The target was the tetracyclin repressor-like C-terminal domain-containing protein of an unclassified Mesorhizobium, possibly just one domain of it. Its binding site combined helical surfaces with an adjoining loop and the ends of the chain.

The target sequence was: MELARINRSNSYSSAAWSRAIESCIKEAQVDGSIRKDIHPQTIASFLLNAWEGTVMRGKVDKDRTAFAAFEKVVFTTLS

The binder was a nanobody, which started as: QVQLVESGGGLVQAGGSLRLSCAASGSISSINRRGWYRQAPGKQRELVATINTRGYIDYADSVKGRFTISRDNAKNTVYLQMNSLKPEDTAVYYCRHISYGFSGSSDYWGQGTQVTVSS

Predicted starting complex, target first:
């Protein structure tokens, strides 16, 4: 019961964040701030996964290396 | 800081051509996007075309096949070749430059260049 409740909570939180990111991406694509040739849902899914990994690595390494890599790759890909 | 200088606007008859230039100077980041937006009197500014540093291009549907955006990285200059111009293309054309970065993201606009297409 407790694991199932934790899993549902994590799944719901992850889905809510993915939809919020997707909305921001759609707005940026309409504005011309980022490229339009990648589907917003695909971008949002990638960003959520990459961001969570970046945060976890930052906690372990206690430096900004993971955050710098995230920034560089994301902006290179989406610009 | 980034400074943008647009040039190449003017008056042209319908069916004619113009080439706009947007030269950037200052601290140009290696990851950026530049594009052209236009604003006709009484209308909202609209996206015309964009290009990033890797050459990915996007056009408004209304200009596809007539306009071509290109980039000369050595000169930090972006061009808009406008062919088969129509009266509805009449607007002030603005260059936009976007530098990407969490701590240094910046959005720059030129002063605009008038394009007038007479029928």
């Amino acid at each position: 019961m407790e694991l199932a409740r934790i899993n549902r909570s994590n799944s719901y939180s992850s889905a809510a964040w993915s939809r919020a990111i997707e909305s921001c991406i759609k707005e940026a694509q309409v504005d011309g701030s980022i490229r339009k040739d990648i589907h917003p849902q695909t971008i949002a899914s990638f960003l959520l996964n990459a961001w969570e990994g970046t945060v976890m690595r930052g906690k372990v390494d206690k430096d900004r290396t993971a955050f710098a890599a995230f920034e560089k790759v994301v902006f290179t890909t989406l610009s | 800081q980034v400074q943008l200088v647009e040039s190449g606007g003017g008056l042209v008859q319908a069916g004619g051509s113009l080439r706009l230039s947007c030269a950037a100077s200052g601290s140009i980041s290696s990851i950026n996007r530049r594009g052209w937006y236009r604003q006709a009197p009484g209308k909202q500014r609209e996206l015309v075309a964009t290009i990033n540093t890797r050459g990915y291009i996007d056009y408004a549907d209304s200009v596809k096949g007539r306009f071509t955006i290109s980039r000369d990285n050595a000169k930090n200059t972006v061009y808009l070749q406008m062919n088969s111009l129509k009266p509805e293309d009449t607007a002030v054309y603005y260059c936009r430059h976007i530098s990407y970065g969490f701590s240094g993201s910046s959005d720059y606009w030129g002063q605009g260049t008038q394009v007038t297409v007479s029928s």

Residues were numbered sequentially along each chain, with no antibody numbering scheme. Nothing here was measured: every structure and every effect on binding was a prediction. Each candidate was made from, and compared with, the best design so far, called the reference.

Relative to the starting design, I98V in CDR3 made the predicted interaction stronger. Isoleucine had packed against target S33, whereas valine, one carbon smaller, only grazed it. Less contact did not readily explain a gain, though the smaller residue may have let the loop settle more comfortably. This candidate became the reference.

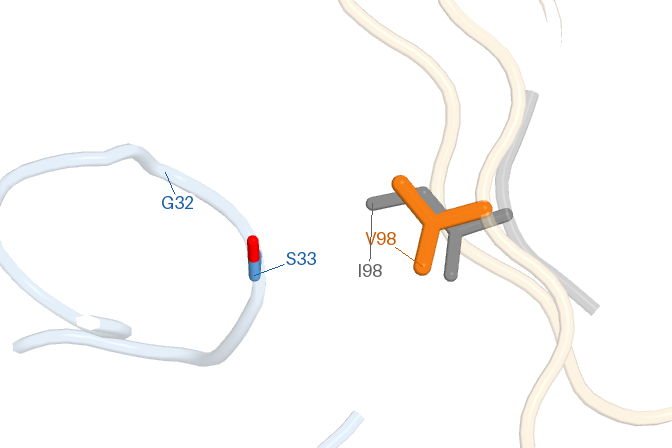
I98V beside target G32 and S33, with the old side chain in gray, the new one in orange and target residues in blue. In every panel, a dashed line is a polar contact in that particular model; the discussion ignores those that don't recur across predictions.

With S105N introduced in CDR3, the predicted affinity held about steady. Neither polar side chain made lasting contact with the target, and although binder R96 lost a hydrogen bond to target S33, the reference stayed as it was.

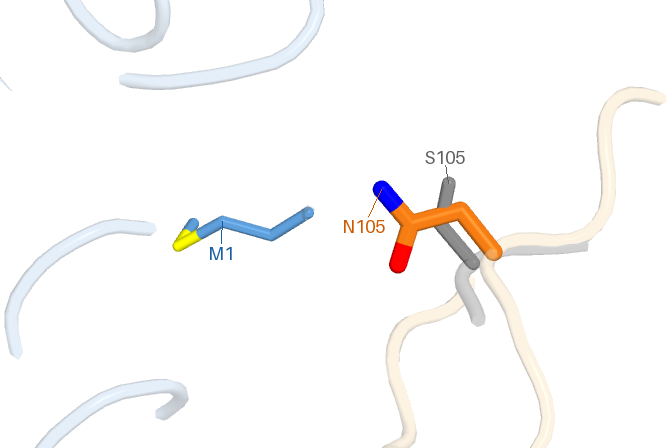
S105N, shown with target M1.

When G101P was present, the binder's modelled hold loosened. Glycine had only brushed target E71 and F75, and proline packed against both. But the next CDR3 residue, F102, lost its packing on target F70 and E71 and its backbone hydrogen bond to E71. Proline's ring restricts the backbone, which probably pulled that neighbour out of place.

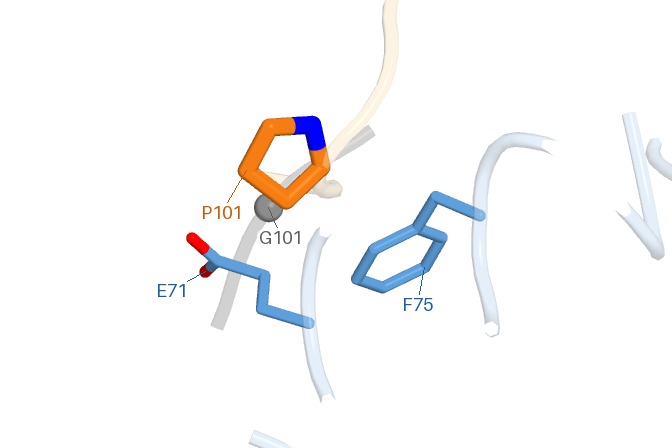
G101P, shown with target E71 and F75.

With F102L, the binder was predicted to grip worse. Phenylalanine had lain against target W51, F70 and E71, with a backbone hydrogen bond to E71. Leucine kept only the packing on E71, so in this version of the loop it apparently could not reach the aromatic residues.

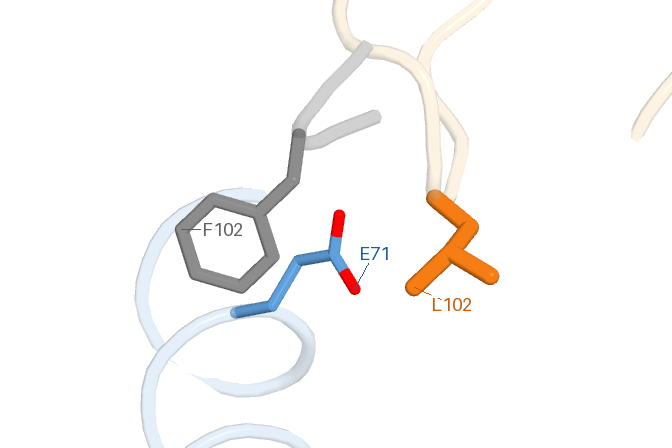
F102L near target E71, with the old binder laid onto the new pose.

When the binder carried Y56L, R96K, F102L and G104W together, its predicted affinity rose. In CDR2, L56 kept tyrosine's packing on target R35 and added D37. In CDR3, K96 preserved arginine's salt bridge and hydrogen bond to target D31, though not the bond to S33, and binder D107 now lay near D31, a like charge.

L102 had no lasting contact, but W104 packed on target L3, A4, F70 and F75, where glycine had offered nothing. The large ring plausibly took over the hydrophobic role of F102, although this candidate could not separate the effects. All four substitutions entered the reference.

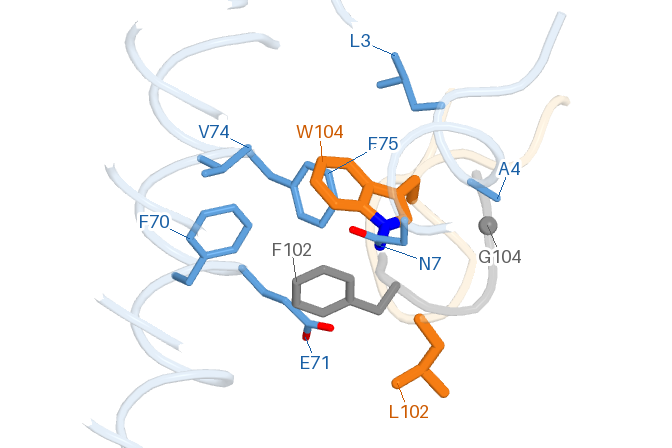
F102L and G104W, shown with target L3, A4, N7, F70, E71, V74 and F75.

Relative to that reference, Y100F, G101E, W104I and D107Y made the predicted interaction neither stronger nor weaker. F100, lacking a hydroxyl, lost the hydrogen bond to the backbone of target S33, but kept F75 and S79 and added I34. E101 grazed target F75 as glycine had, and I104 lost tryptophan's contacts.

Meanwhile Y107 removed the like charge near target D31 and packed on S33, as did V98, while K96 traded its hydrogen bond to the D31 backbone for one to S33. Gains and losses may have cancelled, and nothing was carried forward.

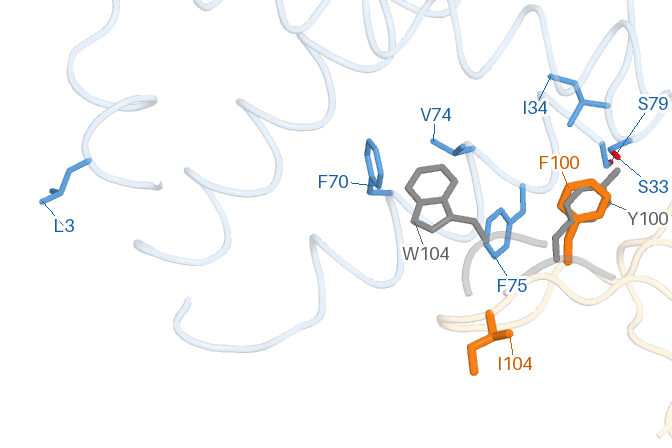
Y100F and W104I, shown with target L3, S33, I34, F70, V74, F75 and S79.

With S103L introduced in CDR3, the computed affinity fell. Serine had made no lasting contact, while leucine packed on target A4 and E71 and formed a backbone hydrogen bond to E71. However, binder W104 came away from target L3 and F75. As with the proline, a local gain seemed to cost a neighbour more valuable contacts.

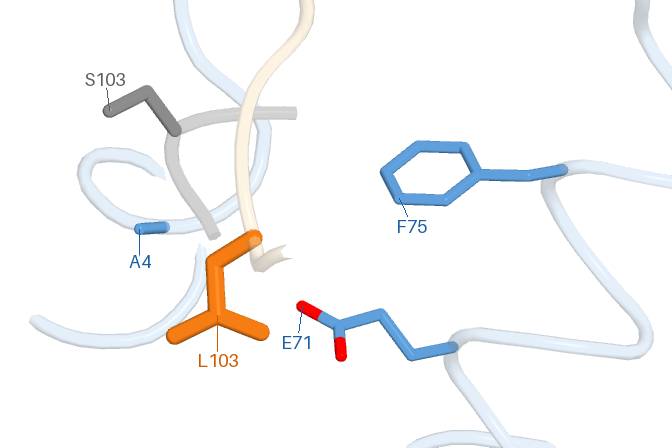
S103L, shown with target A4, E71 and F75.

Once N52Y was present in CDR2, the predicted hold loosened sharply. Asparagine had packed against the target's terminal residue, S79, and hydrogen-bonded to its backbone. The variant could not be placed with confidence, but tyrosine was probably too bulky to stand in for a short amide.

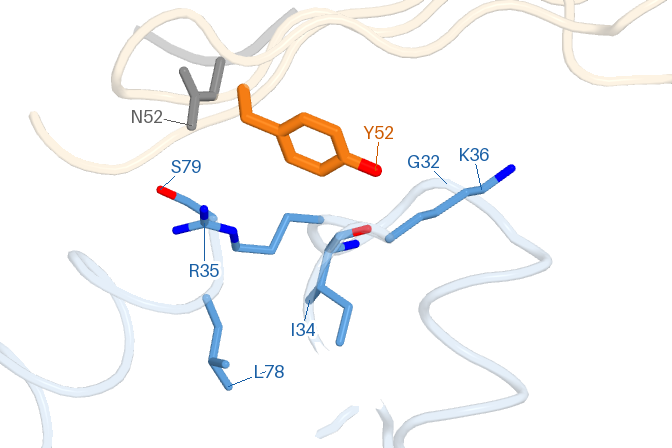
N52Y laid onto the earlier design's pose, with target G32, I34, R35, K36, L78 and S79.

With I31R, R54S, V98M and D107E, the binder was expected to grip worse. In CDR1, I31 had packed on target K72, F75 and T76, and arginine kept only T76. In CDR2, S54 escaped the like charge of target R35 but gave up the hydrogen bond to the T76 backbone. M98 packed on target S33, and E107 remained a negative charge near D31.

Binder R33 and L47 gained packing on target R35 and G32, respectively, but K96 lost its hydrogen bond to the D31 backbone and W104 left L3 and F75. Reduced coverage of target F75 was a plausible cause, though no single substitution could be blamed.

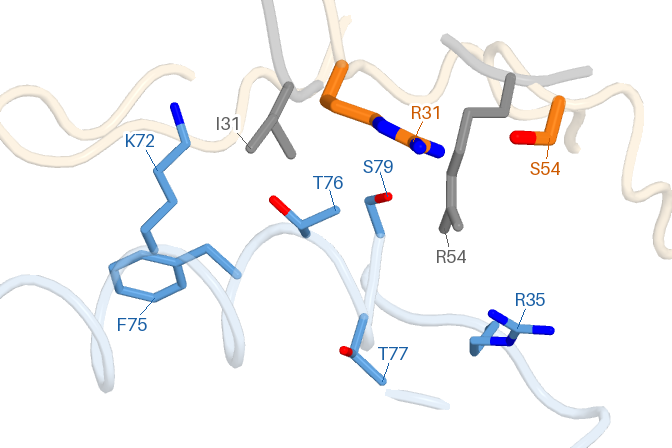
I31R and R54S, shown with target R35, K72, F75, T76, T77 and S79.

When the binder carried K96N, its predicted affinity fell steeply. Lysine, like arginine before it, had formed a salt bridge with target D31 and a hydrogen bond to its backbone. No reliable pose emerged for the shorter, neutral asparagine, suggesting that this position needed both reach and positive charge.

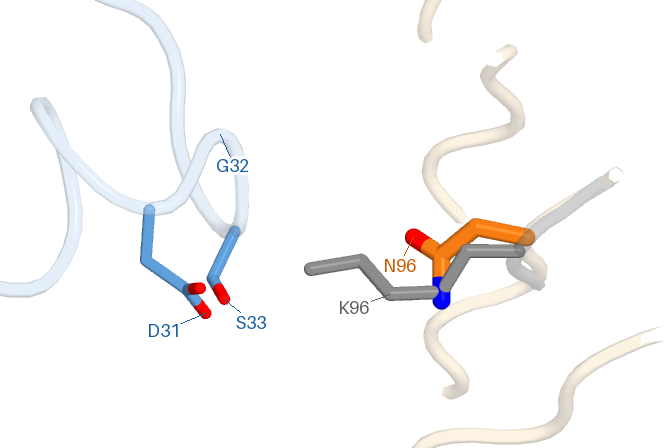
K96N laid onto the earlier design's pose, with target D31, G32 and S33.

Relative to the reference, I31V, R33V, S103V and S105A made the predicted interaction far weaker, leaving no trustworthy pose. The serines had lacked lasting contacts, but I31 had packed on target K72, F75 and T76, and binder R33 had hydrogen-bonded to the S79 backbone. A valine side chain cannot make that bond, which was one possible cause among several.

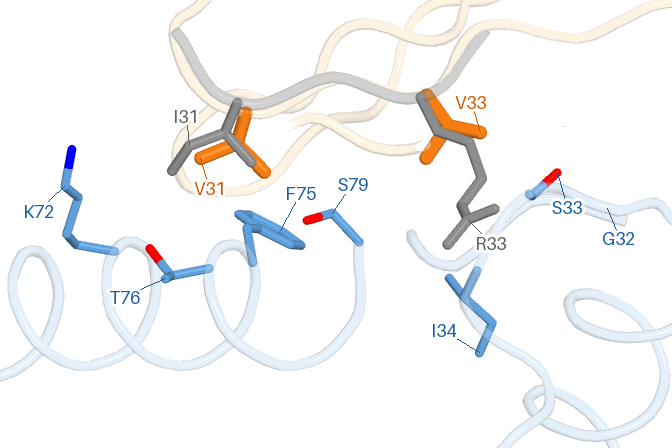
I31V and R33V laid onto the earlier design's pose, with target G32, S33, I34, K72, F75, T76 and S79.

With L56Y introduced, restoring the original residue, the predicted affinity fell a long way. Both side chains packed on target R35 and D37, and binder R33 and L102 even gained packing on target S33 and E71, respectively. The contacts did not explain the drop, but the reversal showed that leucine mattered in this background.

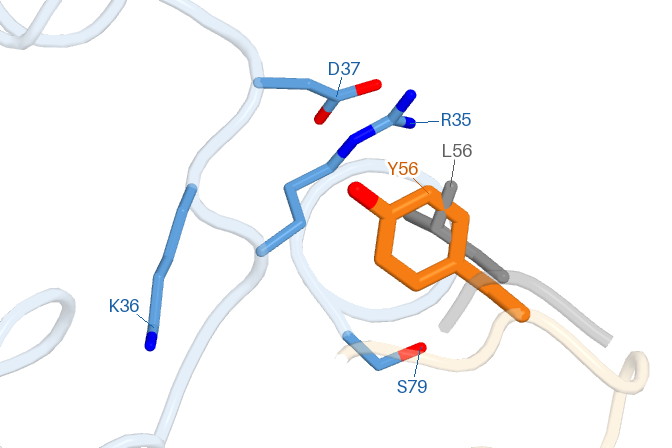
L56Y, shown with target R35, K36, D37 and S79.

When T50L, L56P, Y100I and D107T were present, the modelled hold loosened greatly, and the binder's position became uncertain. In the reference, T50 had grazed target G32, L56 had packed on R35 and D37, and D107 had sat near D31. Y100 had linked the backbone of target S33 to F75 and S79. Losing that ring, or forcing proline into CDR2, could each have contributed.

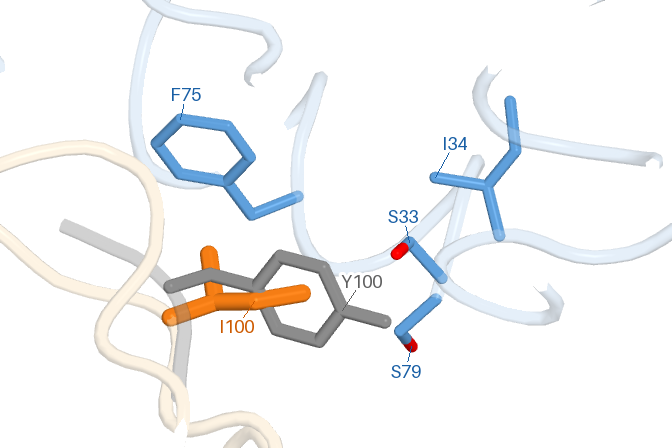
Y100I laid onto the earlier design's pose, with target S33, I34, F75 and S79.

With R54E, L56Y, V98I and W104G, the binder was predicted to grip far worse, again without a dependable pose. The substitutions removed the arginine bonded to target T76 and the tryptophan covering L3, A4, F70 and F75, and undid the earlier gain beside S33. Since L56Y alone had caused a large drop, little could be concluded about the others.

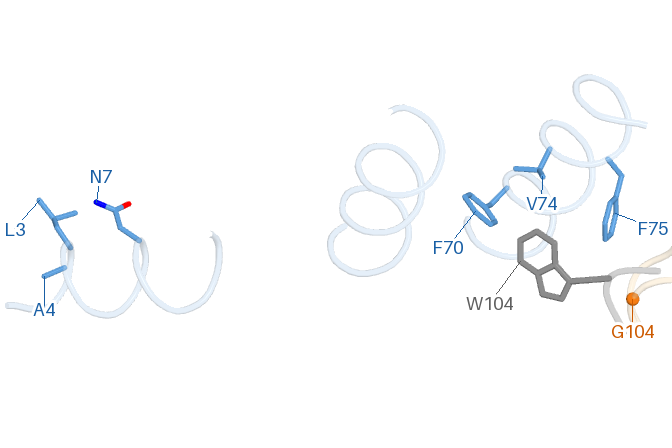
W104G, shown with target L3, A4, N7, F70, V74 and F75.

When the binder carried S105L, its predicted affinity rose. Where serine and asparagine had found no lasting contact, leucine lightly touched target A28, S33 and I34. Binder T50 now packed on target G32, V98 packed on S33, and K96 gained a hydrogen bond to S33. A modest hydrophobic side chain apparently helped seat the binder against this target loop, and the candidate became the reference.

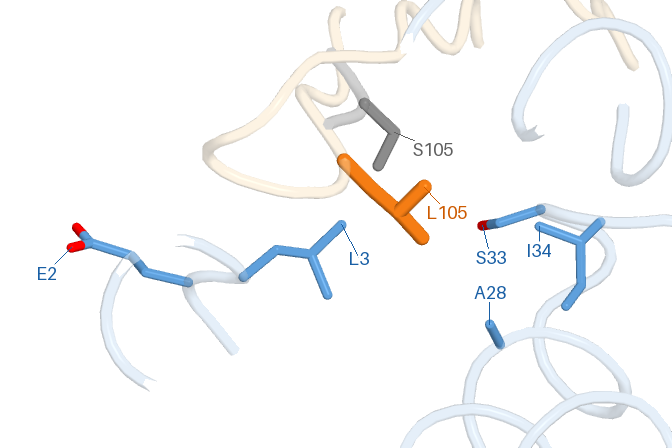
S105L, shown with target E2, L3, A28, S33 and I34.

Relative to this reference, L105W made the predicted interaction weaker. Tryptophan packed more fully on target A28, S33 and I34, and W104 gained target L47. Yet binder T50 lost target G32, and L102 lost F67 and F70, which it had reached in the reference. The extra bulk probably shifted the surrounding loops, so leucine stayed.

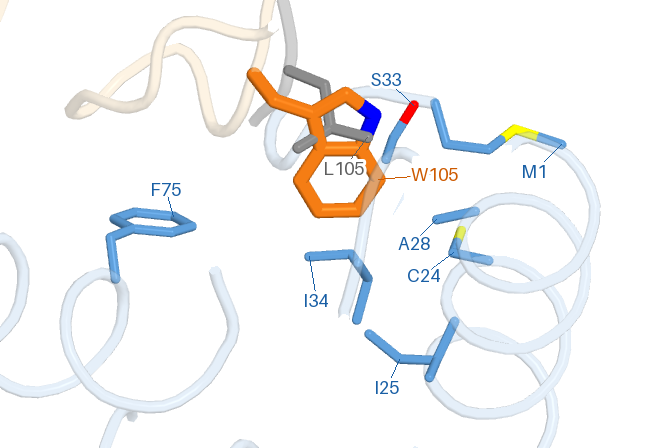
L105W, shown with target M1, C24, I25, A28, S33, I34 and F75.

The best design overall therefore carried Y56L, R96K, I98V, F102L, G104W and S105L. It was predicted to bind far better than the starting nanobody, with moderate confidence in the modelled interface.

Its sequence was: QVQLVESGGGLVQAGGSLRLSCAASGSISSINRRGWYRQAPGKQRELVATINTRGLIDYADSVKGRFTISRDNAKNTVYLQMNSLKPEDTAVYYCKHVSYGLSWLSDYWGQGTQVTVSS

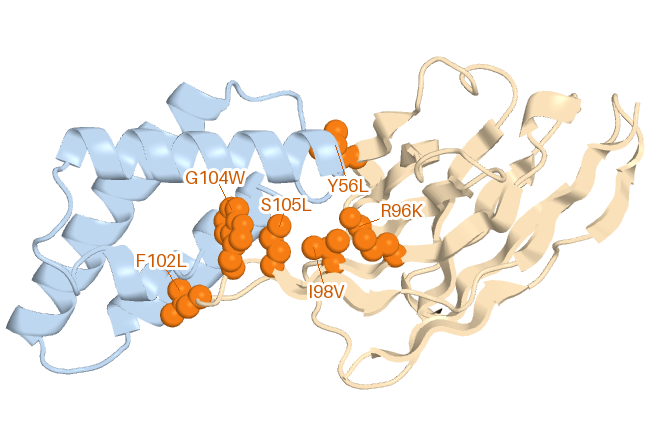
The whole final complex, with the target in pale blue, the binder in pale orange and side chains that differ from the start as orange spheres.

Taken together, the predictions favored polar anchors beside a hydrophobic patch. Target D31 called for a long, positive side chain at binder position 96, supported by a hydrogen bond from framework Y37. The backbone of target S79 was held by binder R33 and the compact N52, while binder D58, never varied, paired with target K36.

On the hydrophobic side, the favored design covered target F75 with I31, the aromatic ring at 100, and W104, which ended up also touching target M1, I25 and L78. Binder L102 lay against target F67, F70 and E71, although that leucine was accepted only alongside other substitutions. Moderate aliphatic side chains did best along the target's loop and its approach: leucine at 56, valine at 98 and leucine at 105.

The predictions argued against a short, neutral residue at 96, tyrosine at 52 or, in the later background, at 56, and proline at 101. They also discouraged leucine at 103 and tryptophan at 105, which gained contacts of their own while their neighbours lost theirs.